# Reading a Binding Site: A Nanobody Against Excisionase

Near the end of this target's last helix sits a tyrosine, a broad aromatic ring with a hydroxyl at its tip. It can pack against greasy side chains and also hydrogen-bond. What should a binder place around it?

The target is excisionase from Clostridia, possibly one domain of a longer protein.

Target sequence: MSYETVPGKETDPSRDQKYESPLMTFEEFLAYLKIGRTKGRELTRNPNYRFVVRIGRKVMVHKELLDDYLKKAAKYGLDI

The binder is a nanobody, numbered straight along its chain.

Starting binder: EVQLVESGGGLVQAGGSLRLSCVASGIDSRLELMAWYRQPPGNERDWVATISQRIIDYADSVKGRFTVSRDNAKNTLYLQMNSLEPEDTATYYCWDLIIGIWGQGTLVTVSS

Folding the sequences together gives this model.
Amino acid sequence: MSYETVPGKETDPSRDQKYESPLMTFEEFLAYLKIGRTKGRELTRNPNYRFVVRIGRKVMVHKELLDDYLKKAAKYGLDI
Amino acid sequence: EVQLVESGGGLVQAGGSLRLSCVASGIDSRLELMAWYRQPPGNERDWVATISQRIIDYADSVKGRFTVSRDNAKNTLYLQMNSLEPEDTATYYCWDLIIGIWGQGTLVTVSS
């Protein structure tokens, strides 16, 4: 995996990591949706949602599957 | 685990009415985004209606005759079918778009 660097341009120091991962951590998921911890736990504990991935004790969120759900939520007016 | 079971199908004369039920069982189904489909004999499944908390949408062929509703306390989706016509003859299925599962279907036969 390589960093995206334009010739003659410095790497943005605010980027800690540029590895593509299909998974977000729980904290990244909260930031991504701009929601609090209580709502995030409610969403990740619902067994019907297919965007939750458990790795050992860690709860992770599959970004593309979450985005697919968000598209349905917008299209069909779901109250999350 | 989660199952959808349709019921209420049967034989009815044209102009009659039926109410179909779709009961979700096994696990906490919230009926968040549900649809009715139908499969006429020898044909593909056709969309009938979709329901969420905020929208209800119908195929043009059933608008004004069919009404979808749900009772979340009973985990049940309903399809009230009025002014039935012979072309409404089909196996009717409910579909949960969030979980991605179908029911087994219930046969509706409308005779002229």
């Amino acid at each position: 995996m390589s960093y995206e660097t334009v010739p003659g341009k410095e790497t943005d120091p605010s980027r800690d990591q540029k590895y593509e991962s299909p998974l977000m951590t729980f904290e990244e998921f909260l930031a991504y949706l701009k929601i609090g911890r209580t709502k995030g736990r409610e969403l990740t504990r619902n067994p019907n949602y297919r965007f939750v991935v458990r790795i050992g004790r860690k709860v992770m969120v599959h970004k593309e599957l979450l985005d697919d759900y968000l598209k349905k939520a917008a299209k069909y007016g779901l109250d999350i | 685990e989660v199952q959808l079971v349709e019921s209420g199908g049967g034989l009815v004369q044209a102009g009659g009415s039926l109410r179909l039920s779709c009961v979700a069982s096994g696990i906490d189904s919230r009926l968040e985004l549900m649809a009715w489909y139908r499969q006429p004999p020898g044909n593909e499944r056709d969309w009938v209606a979709t329901i969420s908390q905020r929208i209800i949408d119908y195929a043009d062929s059933v608008k004004g005759r069919f009404t979808v509703s749900r009772d979340n306390a009973k985990n049940t989706l309903y399809l009230q079918m009025n002014s039935l016509e012979p072309e409404d003859t089909a196996t009717y299925y409910c579909w949960d778009l969030i979980i991605g599962i179908w029911g087994q279907g219930t046969l509706v036969t409308v005779s002229s």

The tyrosine is the target's Y76. Its helix also offers Y69, K72 and K75; beside it lie a loop, N46 to R50, and the tail, G77 to I80. The binder reaches them with three loops: CDR1 (around 27 to 33), CDR2 (50 to 57) and CDR3 (97 to 100). Every structure and every outcome here is computed, inferred from modelled complexes and not measured at a bench.

Each step mutates the parent sequence, meaning the best design so far. Try answering each question before reading on.

## Step 1: Positions 30, 55 and 98

True or false: R to M at position 30, I to F at position 55 and I to T at position 98 together would cost the binder some of its binding to the target? True; a large loss is predicted, and the parent sequence stays.

In the parent, R30 in CDR1 hydrogen-bonds to the target's Y49, I55 in CDR2 packs on Y76, and I98 in CDR3 packs on Y49 and Y69. The variant's modelled pose is too uncertain to show what replaces these. One plausible factor is that methionine cannot make arginine's hydrogen bond, but the three mutations are not separated.

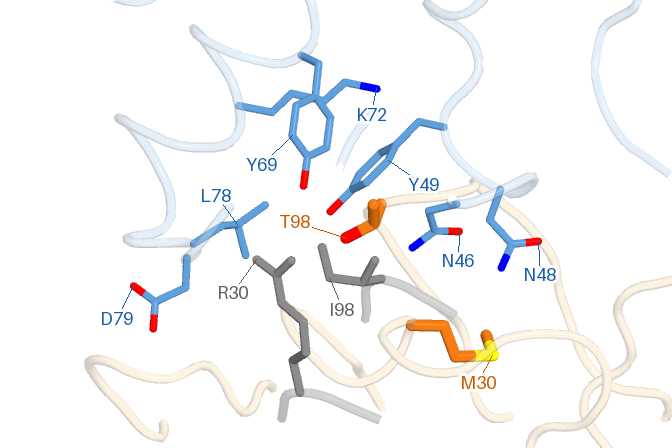
I to T at position 98 and R to M at position 30, near target residues Y49 and Y69, with the old side chains gray, the new ones orange and the target blue. Each close-up shows one of several predicted models, with close polar atoms joined by dashes; only those that persist from model to model count as bonds in the text.

## Step 2: Positions 29, 54 and 99

Suppose S to Y at position 29, R to E at position 54 and I to L at position 99 are built together. Would the variant beat the parent sequence? Probably not; it is predicted to fall short, so the parent is kept.

S29 in CDR1 only grazes the target's N48. R54 in CDR2 packs on G77 and forms a salt bridge with D79, while I99 in CDR3 packs on N48 and hydrogen-bonds to R50 through its backbone. The new contacts can't be modelled reliably. Glutamate at 54 probably hurts, since it would set a negative charge near the negative D79.

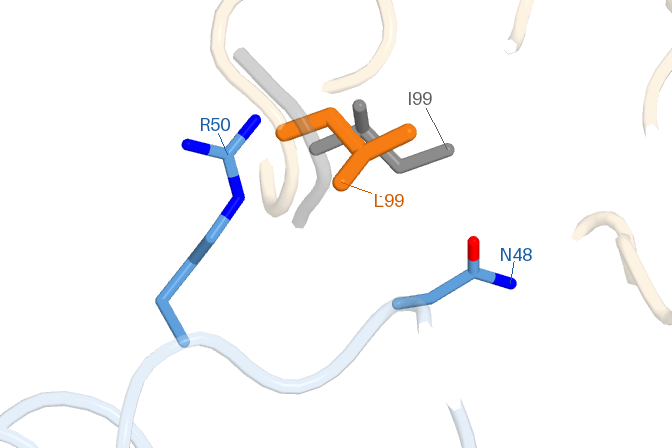
I to L at position 99, laid onto the earlier design's pose, near target residues N48 and R50.

## Step 3: Positions 27, 30 and 32

Are I to L at position 27, R to S at position 30 and E to L at position 32 likely to make the binder stickier toward the target? No, less sticky by prediction; the parent sequence is unchanged.

All three sit in CDR1. I27 packs on the target's P47, R30 hydrogen-bonds to Y49, and E32 hydrogen-bonds to Y49 and Y69. The variant has no dependable pose to compare. Leucine at 32 cannot hydrogen-bond to those tyrosines, which may contribute to the loss.

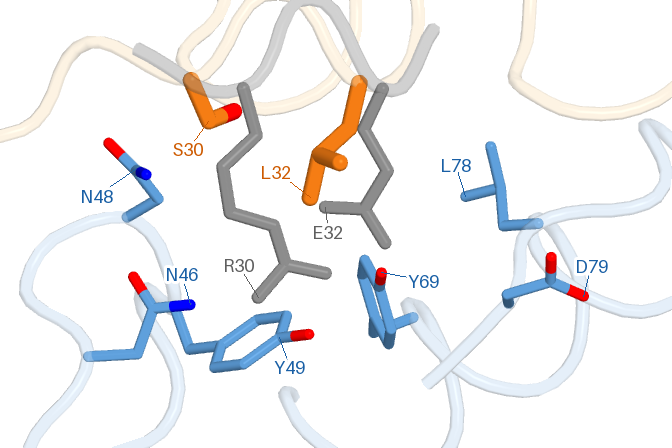
E to L at position 32 and R to S at position 30, near target residues Y49 and Y69.

## Step 4: Position 97

True or false: L to D at position 97 would cost the binder some of its binding to the target? False; binding is predicted to improve, and this variant becomes the parent sequence.

L97 in CDR3 hydrogen-bonds to the target's K72 through its backbone. D97 keeps that bond, adds a backbone hydrogen bond to R50, and its side chain packs on K72 and forms a salt bridge with it. Meanwhile E32 loses its packing on Y49 and its hydrogen bond to Y69. The gain likely comes from placing a negative charge beside a positive lysine.

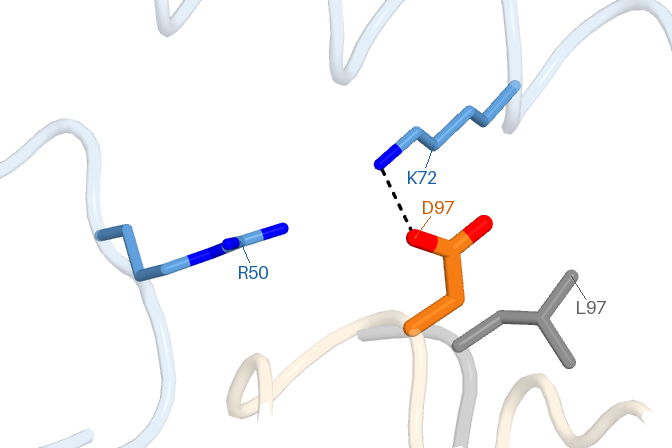
L to D at position 97, near target residues R50 and K72.

## Step 5: Positions 33, 52 and 98

Would a variant with L to R at position 33, S to V at position 52 and I to W at position 98 beat the parent sequence? Probably not; it is predicted to fall far short, and nothing is carried forward.

L33 in CDR1 packs on the target's K72, Y76 and L78. S52 in CDR2 packs on Y76 and hydrogen-bonds to its backbone. I98 in CDR3 packs on N48, Y49 and Y69. No trustworthy new pose emerges. Arginine at 33 may be part of the trouble, as it brings a positive charge toward K72.

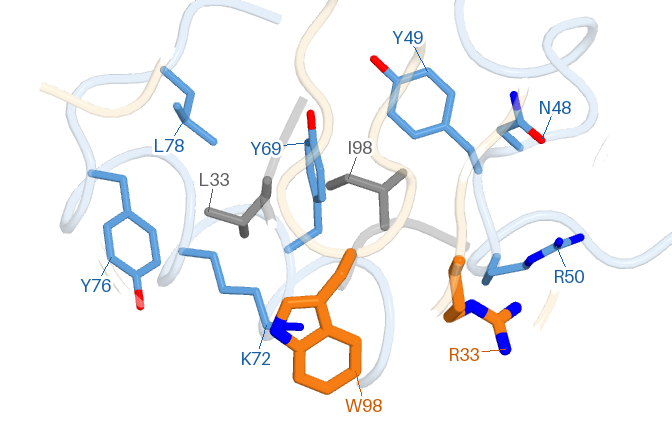
I to W at position 98 and L to R at position 33, near target residues Y49, Y69, K72 and Y76.

## Step 6: Positions 53, 55 and 57

Are Q to N at position 53, I to K at position 55 and D to E at position 57 likely to make the binder stickier toward the target? Yes, stickier by prediction, and all three mutations enter the parent sequence.

These are CDR2 positions. Q53 and D57 have no steady contact beforehand, and I55 packs on the target's Y76. Afterward N53 just brushes D79, K55 still packs on Y76 while hydrogen-bonding to the backbone of K75, and E57 packs on and hydrogen-bonds to Y76. Longer polar side chains at 55 and 57 probably help by reaching these partners, though the credit is shared.

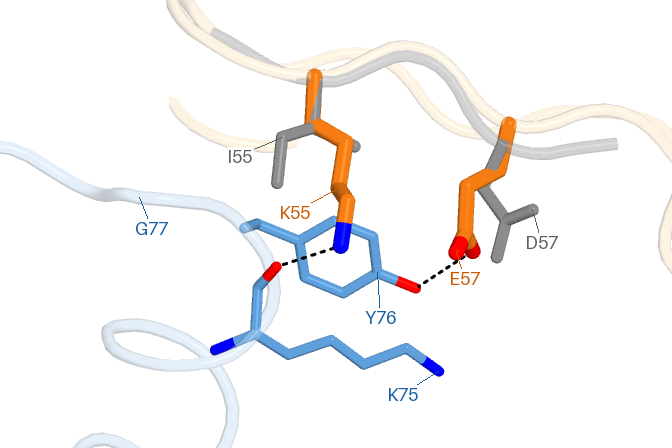
I to K at position 55 and D to E at position 57, near target residues K75 and Y76.

## Step 7: Positions 29, 32 and 52

True or false: S to F at position 29, E to L at position 32 and S to G at position 52 would cost the binder some of its binding? True; the predicted loss is large, and the parent sequence stands.

The whole pose shifts. F29, like S29, finds no steady contact; L32 only grazes the target's L78; and G52 gives up the serine's hydrogen bond to the backbone of Y76. D28 loses its backbone hydrogen bond to N48, and L33 its packing on L78. R30 gains a salt bridge with E42 but nears the like-charged K39. The new pose seems to give up more than it gains.

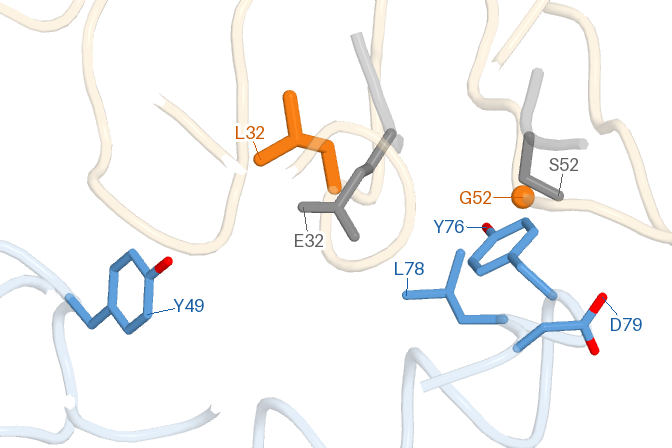
S to G at position 52 and E to L at position 32, near target residues Y49, Y76 and L78.

## Step 8: Positions 29, 32 and 100

Suppose S to F at position 29 and E to L at position 32 are joined by G to E at position 100. Does the variant beat the parent sequence? Probably not; it is predicted to be far weaker, and the parent remains.

S29 has no steady contact, E32 lightly touches the target's Y49, L78 and D79, and G100 in CDR3 lightly touches R50. The variant's own contacts are too uncertain to read, so they do not explain the result, and no single mutation can be blamed.

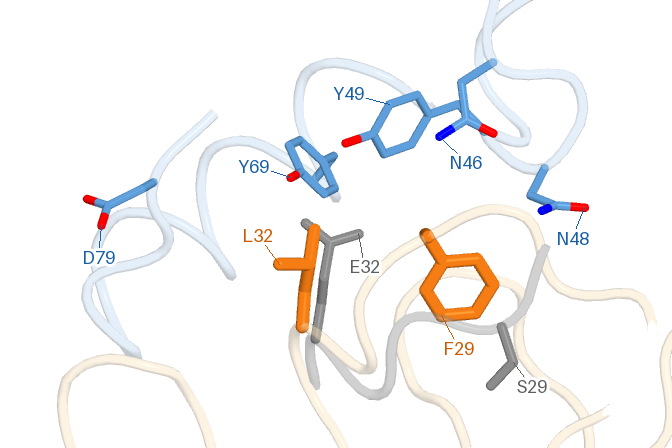
E to L at position 32 and S to F at position 29, near target residues Y49 and D79.

## Step 9: Positions 28, 33 and 54

Are D to G at position 28, L to R at position 33 and R to H at position 54 likely to make the binder stickier? No, much less sticky by prediction; the parent sequence holds.

D28 packs on the target's P47 and hydrogen-bonds to N48 through its backbone. L33 packs on K72, Y76 and L78. R54 packs on G77, hydrogen-bonds to its backbone and forms a salt bridge with D79. What follows the mutations cannot be modelled with confidence. Arginine at 33 again puts a positive charge near K72, a likely but unisolated burden.

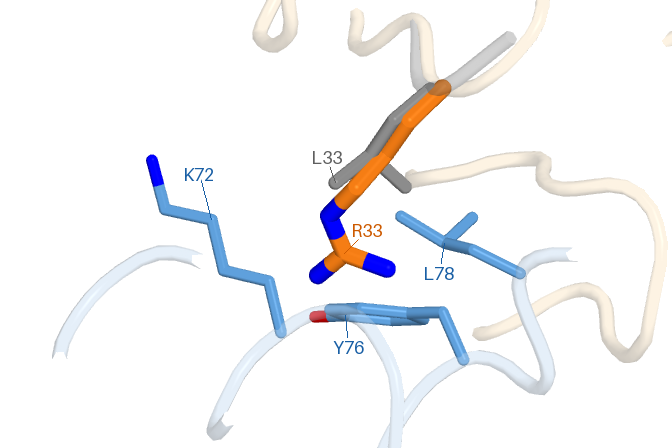
L to R at position 33, laid onto the earlier design's pose, near target residues K72, Y76 and L78.

## Step 10: Positions 30, 55 and 100

True or false: R to S at position 30, K to L at position 55 and G to D at position 100 would cost the binder some of its binding? True; a large loss is predicted, and none of the three is kept.

R30 now only skims the target's N46 and N48, and G100 skims R50. K55 does more, packing on Y76 and hydrogen-bonding to the backbone of K75. The variant's pose is unclear. Leucine cannot make that hydrogen bond, which may account for some of the loss.

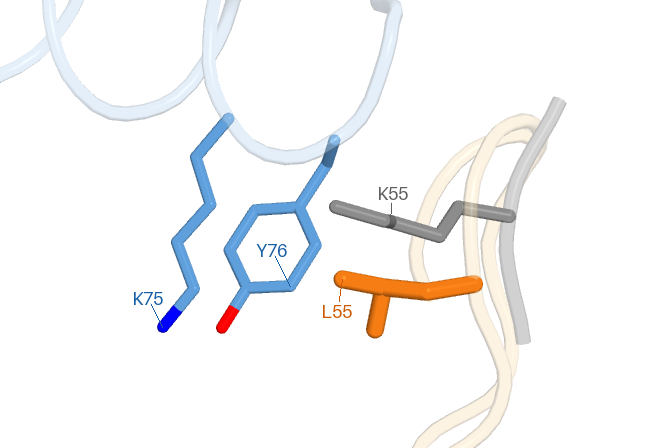
K to L at position 55, near target residues K75 and Y76.

## Step 11: Positions 97, 98 and 100

Would D to S at position 97, I to V at position 98 and G to I at position 100, built together, beat the parent sequence? Probably not; the prediction is far worse, so the parent goes on unchanged.

All three lie in CDR3. D97 forms salt bridges with the target's R50 and K72, I98 packs on N48, Y49 and Y69, and G100 barely reaches R50. The replacement contacts are unresolved. Serine carries no charge to pair with R50 and K72, a probable part of the cost.

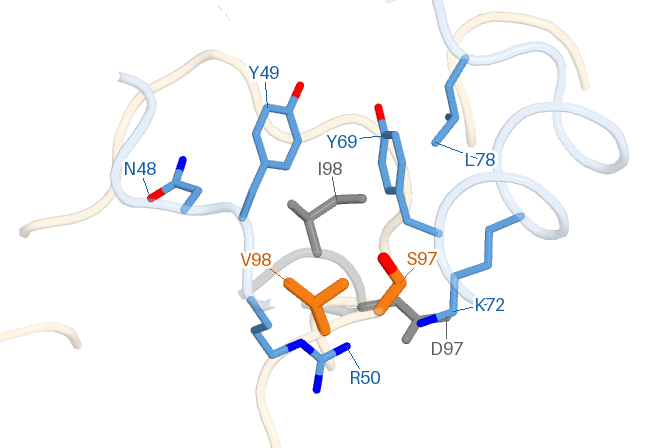
I to V at position 98 and D to S at position 97, laid onto the earlier design's pose, near target residues Y49, R50, Y69 and K72.

## Step 12: Positions 33, 50 and 99

Are L to F at position 33, T to R at position 50 and I to T at position 99 likely to make the binder stickier? No, far less sticky by prediction, and the parent sequence is retained.

L33 packs on the target's K72, Y76 and L78; T50, at the start of CDR2, packs on Y76; I99 packs on N48. No reliable pose shows how the variant sits. The larger side chains at 33 and 50 may fit poorly where the smaller ones already pack.

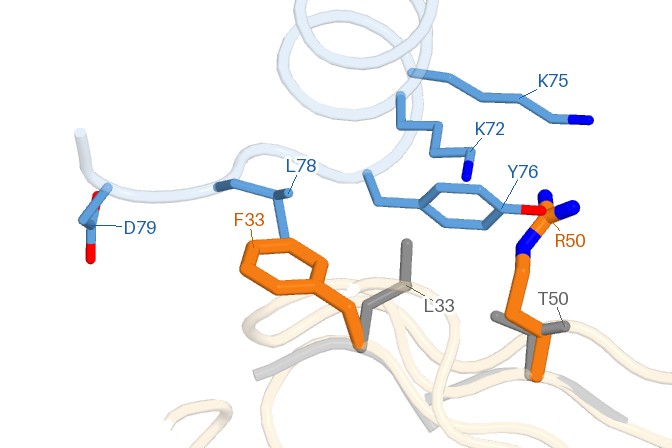
L to F at position 33 and T to R at position 50, laid onto the earlier design's pose, near target residues K72, Y76 and L78.

## Step 13: Positions 32, 52 and 100

True or false: E to L at position 32, S to G at position 52 and G to E at position 100 would cost the binder some of its binding? False; it is predicted to bind better, and the trio joins the parent sequence.

L32 makes only light contacts, now including the target's Y69 and I80. G52 loses the serine's hydrogen bond to the backbone of Y76, but N53 gains a backbone-to-backbone one there. R30 hydrogen-bonds to the backbone of D79, while K55 loses its bond to the backbone of K75. E100 packs on R50 and forms salt bridges with R50 and K72. That new negative charge between two positive ones is a likely contributor, though not an isolated one.

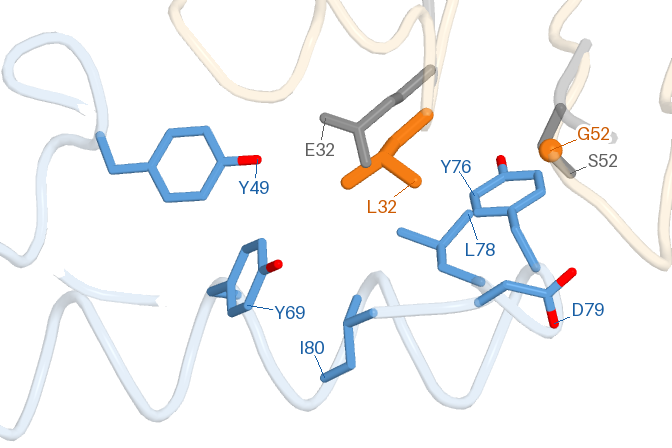
E to L at position 32 and S to G at position 52, near target residues Y69, Y76, L78 and I80.

## Step 14: Positions 52, 55 and 98

Suppose G to Y at position 52, K to D at position 55 and I to Q at position 98 are built. Would they beat the parent sequence? Probably not; they are predicted to fall far behind, and the parent stays.

G52 lightly touches the target's Y76 and L78, K55 packs on Y76, and I98 packs on Y49 and Y69. The variant's contacts cannot be trusted. Glutamine is more polar than isoleucine, so it probably suits the packing against two aromatic rings less well.

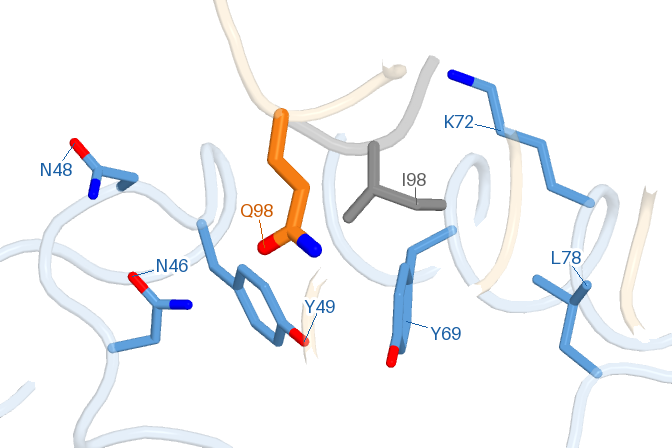
I to Q at position 98, laid onto the earlier design's pose, near target residues Y49 and Y69.

## Step 15: Positions 57, 97 and 99

Are E to D at position 57, D to Q at position 97 and I to V at position 99 likely to make the binder stickier? No, much less sticky by prediction; the parent sequence is kept.

Here the new contacts are visible. D57 only grazes the target's Y76, where E57 packed and hydrogen-bonded. Q97 keeps the backbone hydrogen bond to K72 but loses the salt bridge. V99 still packs on N48 and Y49, and R54 gains a hydrogen bond to the backbone of G77. Losing the charge pairing at K72 is a likely part of the decline.

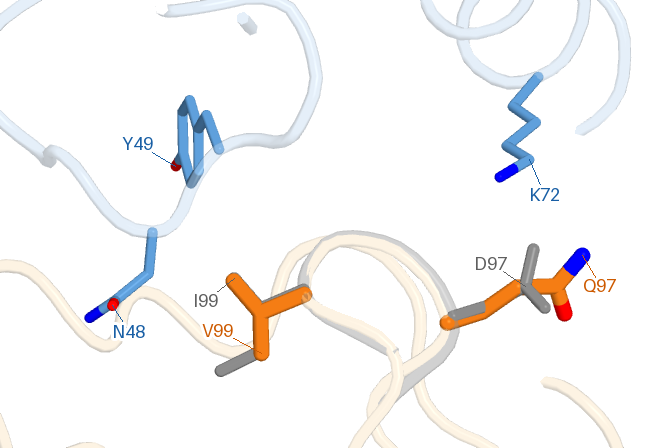
I to V at position 99 and D to Q at position 97, near target residues N48, Y49 and K72.

## Step 16: Positions 28, 52 and 97

True or false: D to N at position 28, G to F at position 52 and D to S at position 97 would cost the binder some of its binding? True; a large loss is predicted, and the parent sequence does not change.

D28 hydrogen-bonds to the target's N46 through its backbone, so swapping its side chain does not plainly explain anything. G52 lightly touches Y76 and L78, and D97 forms a salt bridge with K72. The variant's pose is uncertain, but the uncharged serine probably gives up that salt bridge.

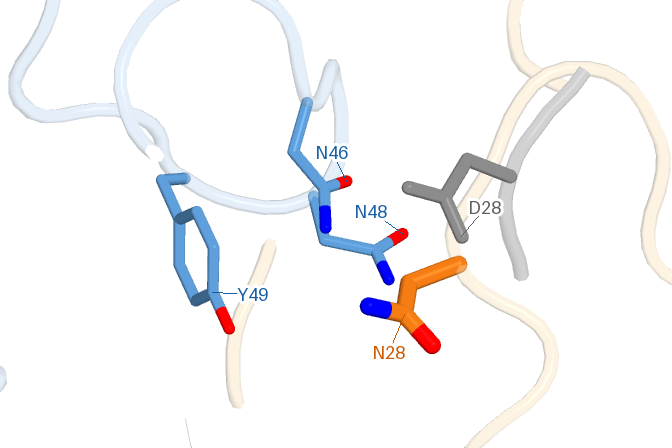
D to N at position 28, near target residues N46 and N48.

## Step 17: Position 29

Would S to F at position 29, on its own, beat the parent sequence? Probably not; it is predicted to be far worse, and the serine stays.

Neither side chain touches the target steadily. Around them, D28 loses its backbone hydrogen bond to the target's N46, R30 its bond to the backbone of D79, and N53 its packing on L78. In return N53 hydrogen-bonds to the backbone of G77, and E57 forms a salt bridge with K75. Contacts are both won and lost, so they do not fully explain so large a drop.

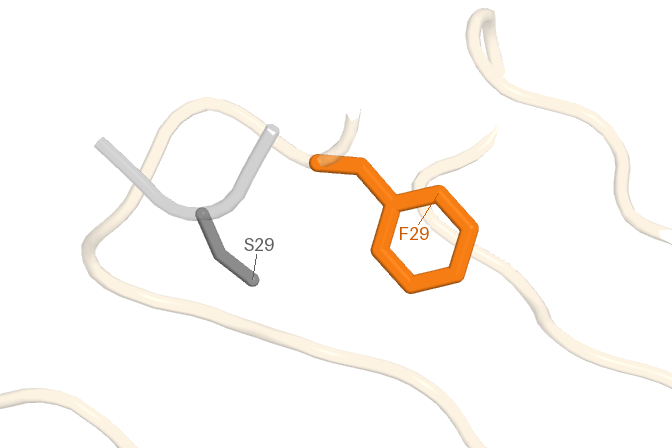
S to F at position 29, with the old binder laid onto the new pose and no target residue close enough to be drawn.

## The design that comes out ahead

The best design is the parent sequence left standing after step 17. It carries the mutations from steps 4, 6 and 13, and its predicted improvement over the starting binder is large, with moderate confidence in the modelled interface.

Final binder: EVQLVESGGGLVQAGGSLRLSCVASGIDSRLLLMAWYRQPPGNERDWVATIGNRKIEYADSVKGRFTVSRDNAKNTLYLQMNSLEPEDTATYYCWDDIIEIWGQGTLVTVSS

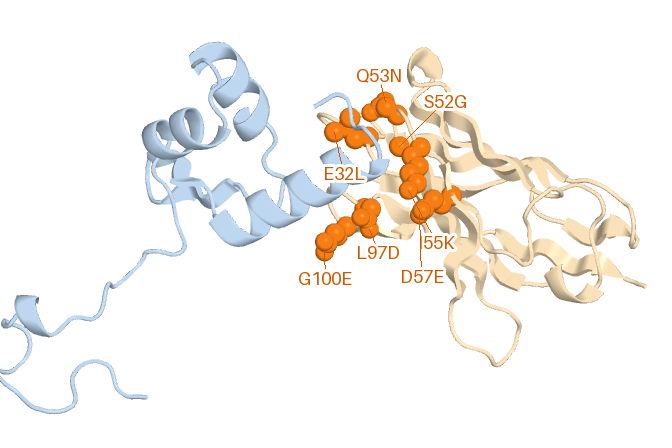
The whole final complex, with the target pale blue, the binder pale orange and the side chains that differ from the start shown as orange spheres.

## What this target wants from a binder

The predictions favor negative charge facing the target's K72 and R50. Aspartate at 97 is the clearest case, because it helps when introduced alone; serine and glutamine there appear only in losing combinations. Glutamate at 100 fits the same idea, but it succeeds in one combination and fails in another that includes phenylalanine at 29.

Around Y76, they favor lysine at 55 and glutamate at 57, which arrive together, with leucine at 33 and threonine at 50 left in place. Facing Y49 and Y69, isoleucine at 98 is the choice to keep: threonine, tryptophan, valine and glutamine all sit in losing sets. Isoleucine at 99, beside N48 and Y49, has a similar record. Arginine at 54 suits the G77 and D79 end.

What should a designer avoid? Phenylalanine at 29 has the firmest warning, since it fails even alone. Less certain, because other mutations came along, are arginine at 33, glutamate at 54 and bulky side chains at 52, where glycine belongs to the best design.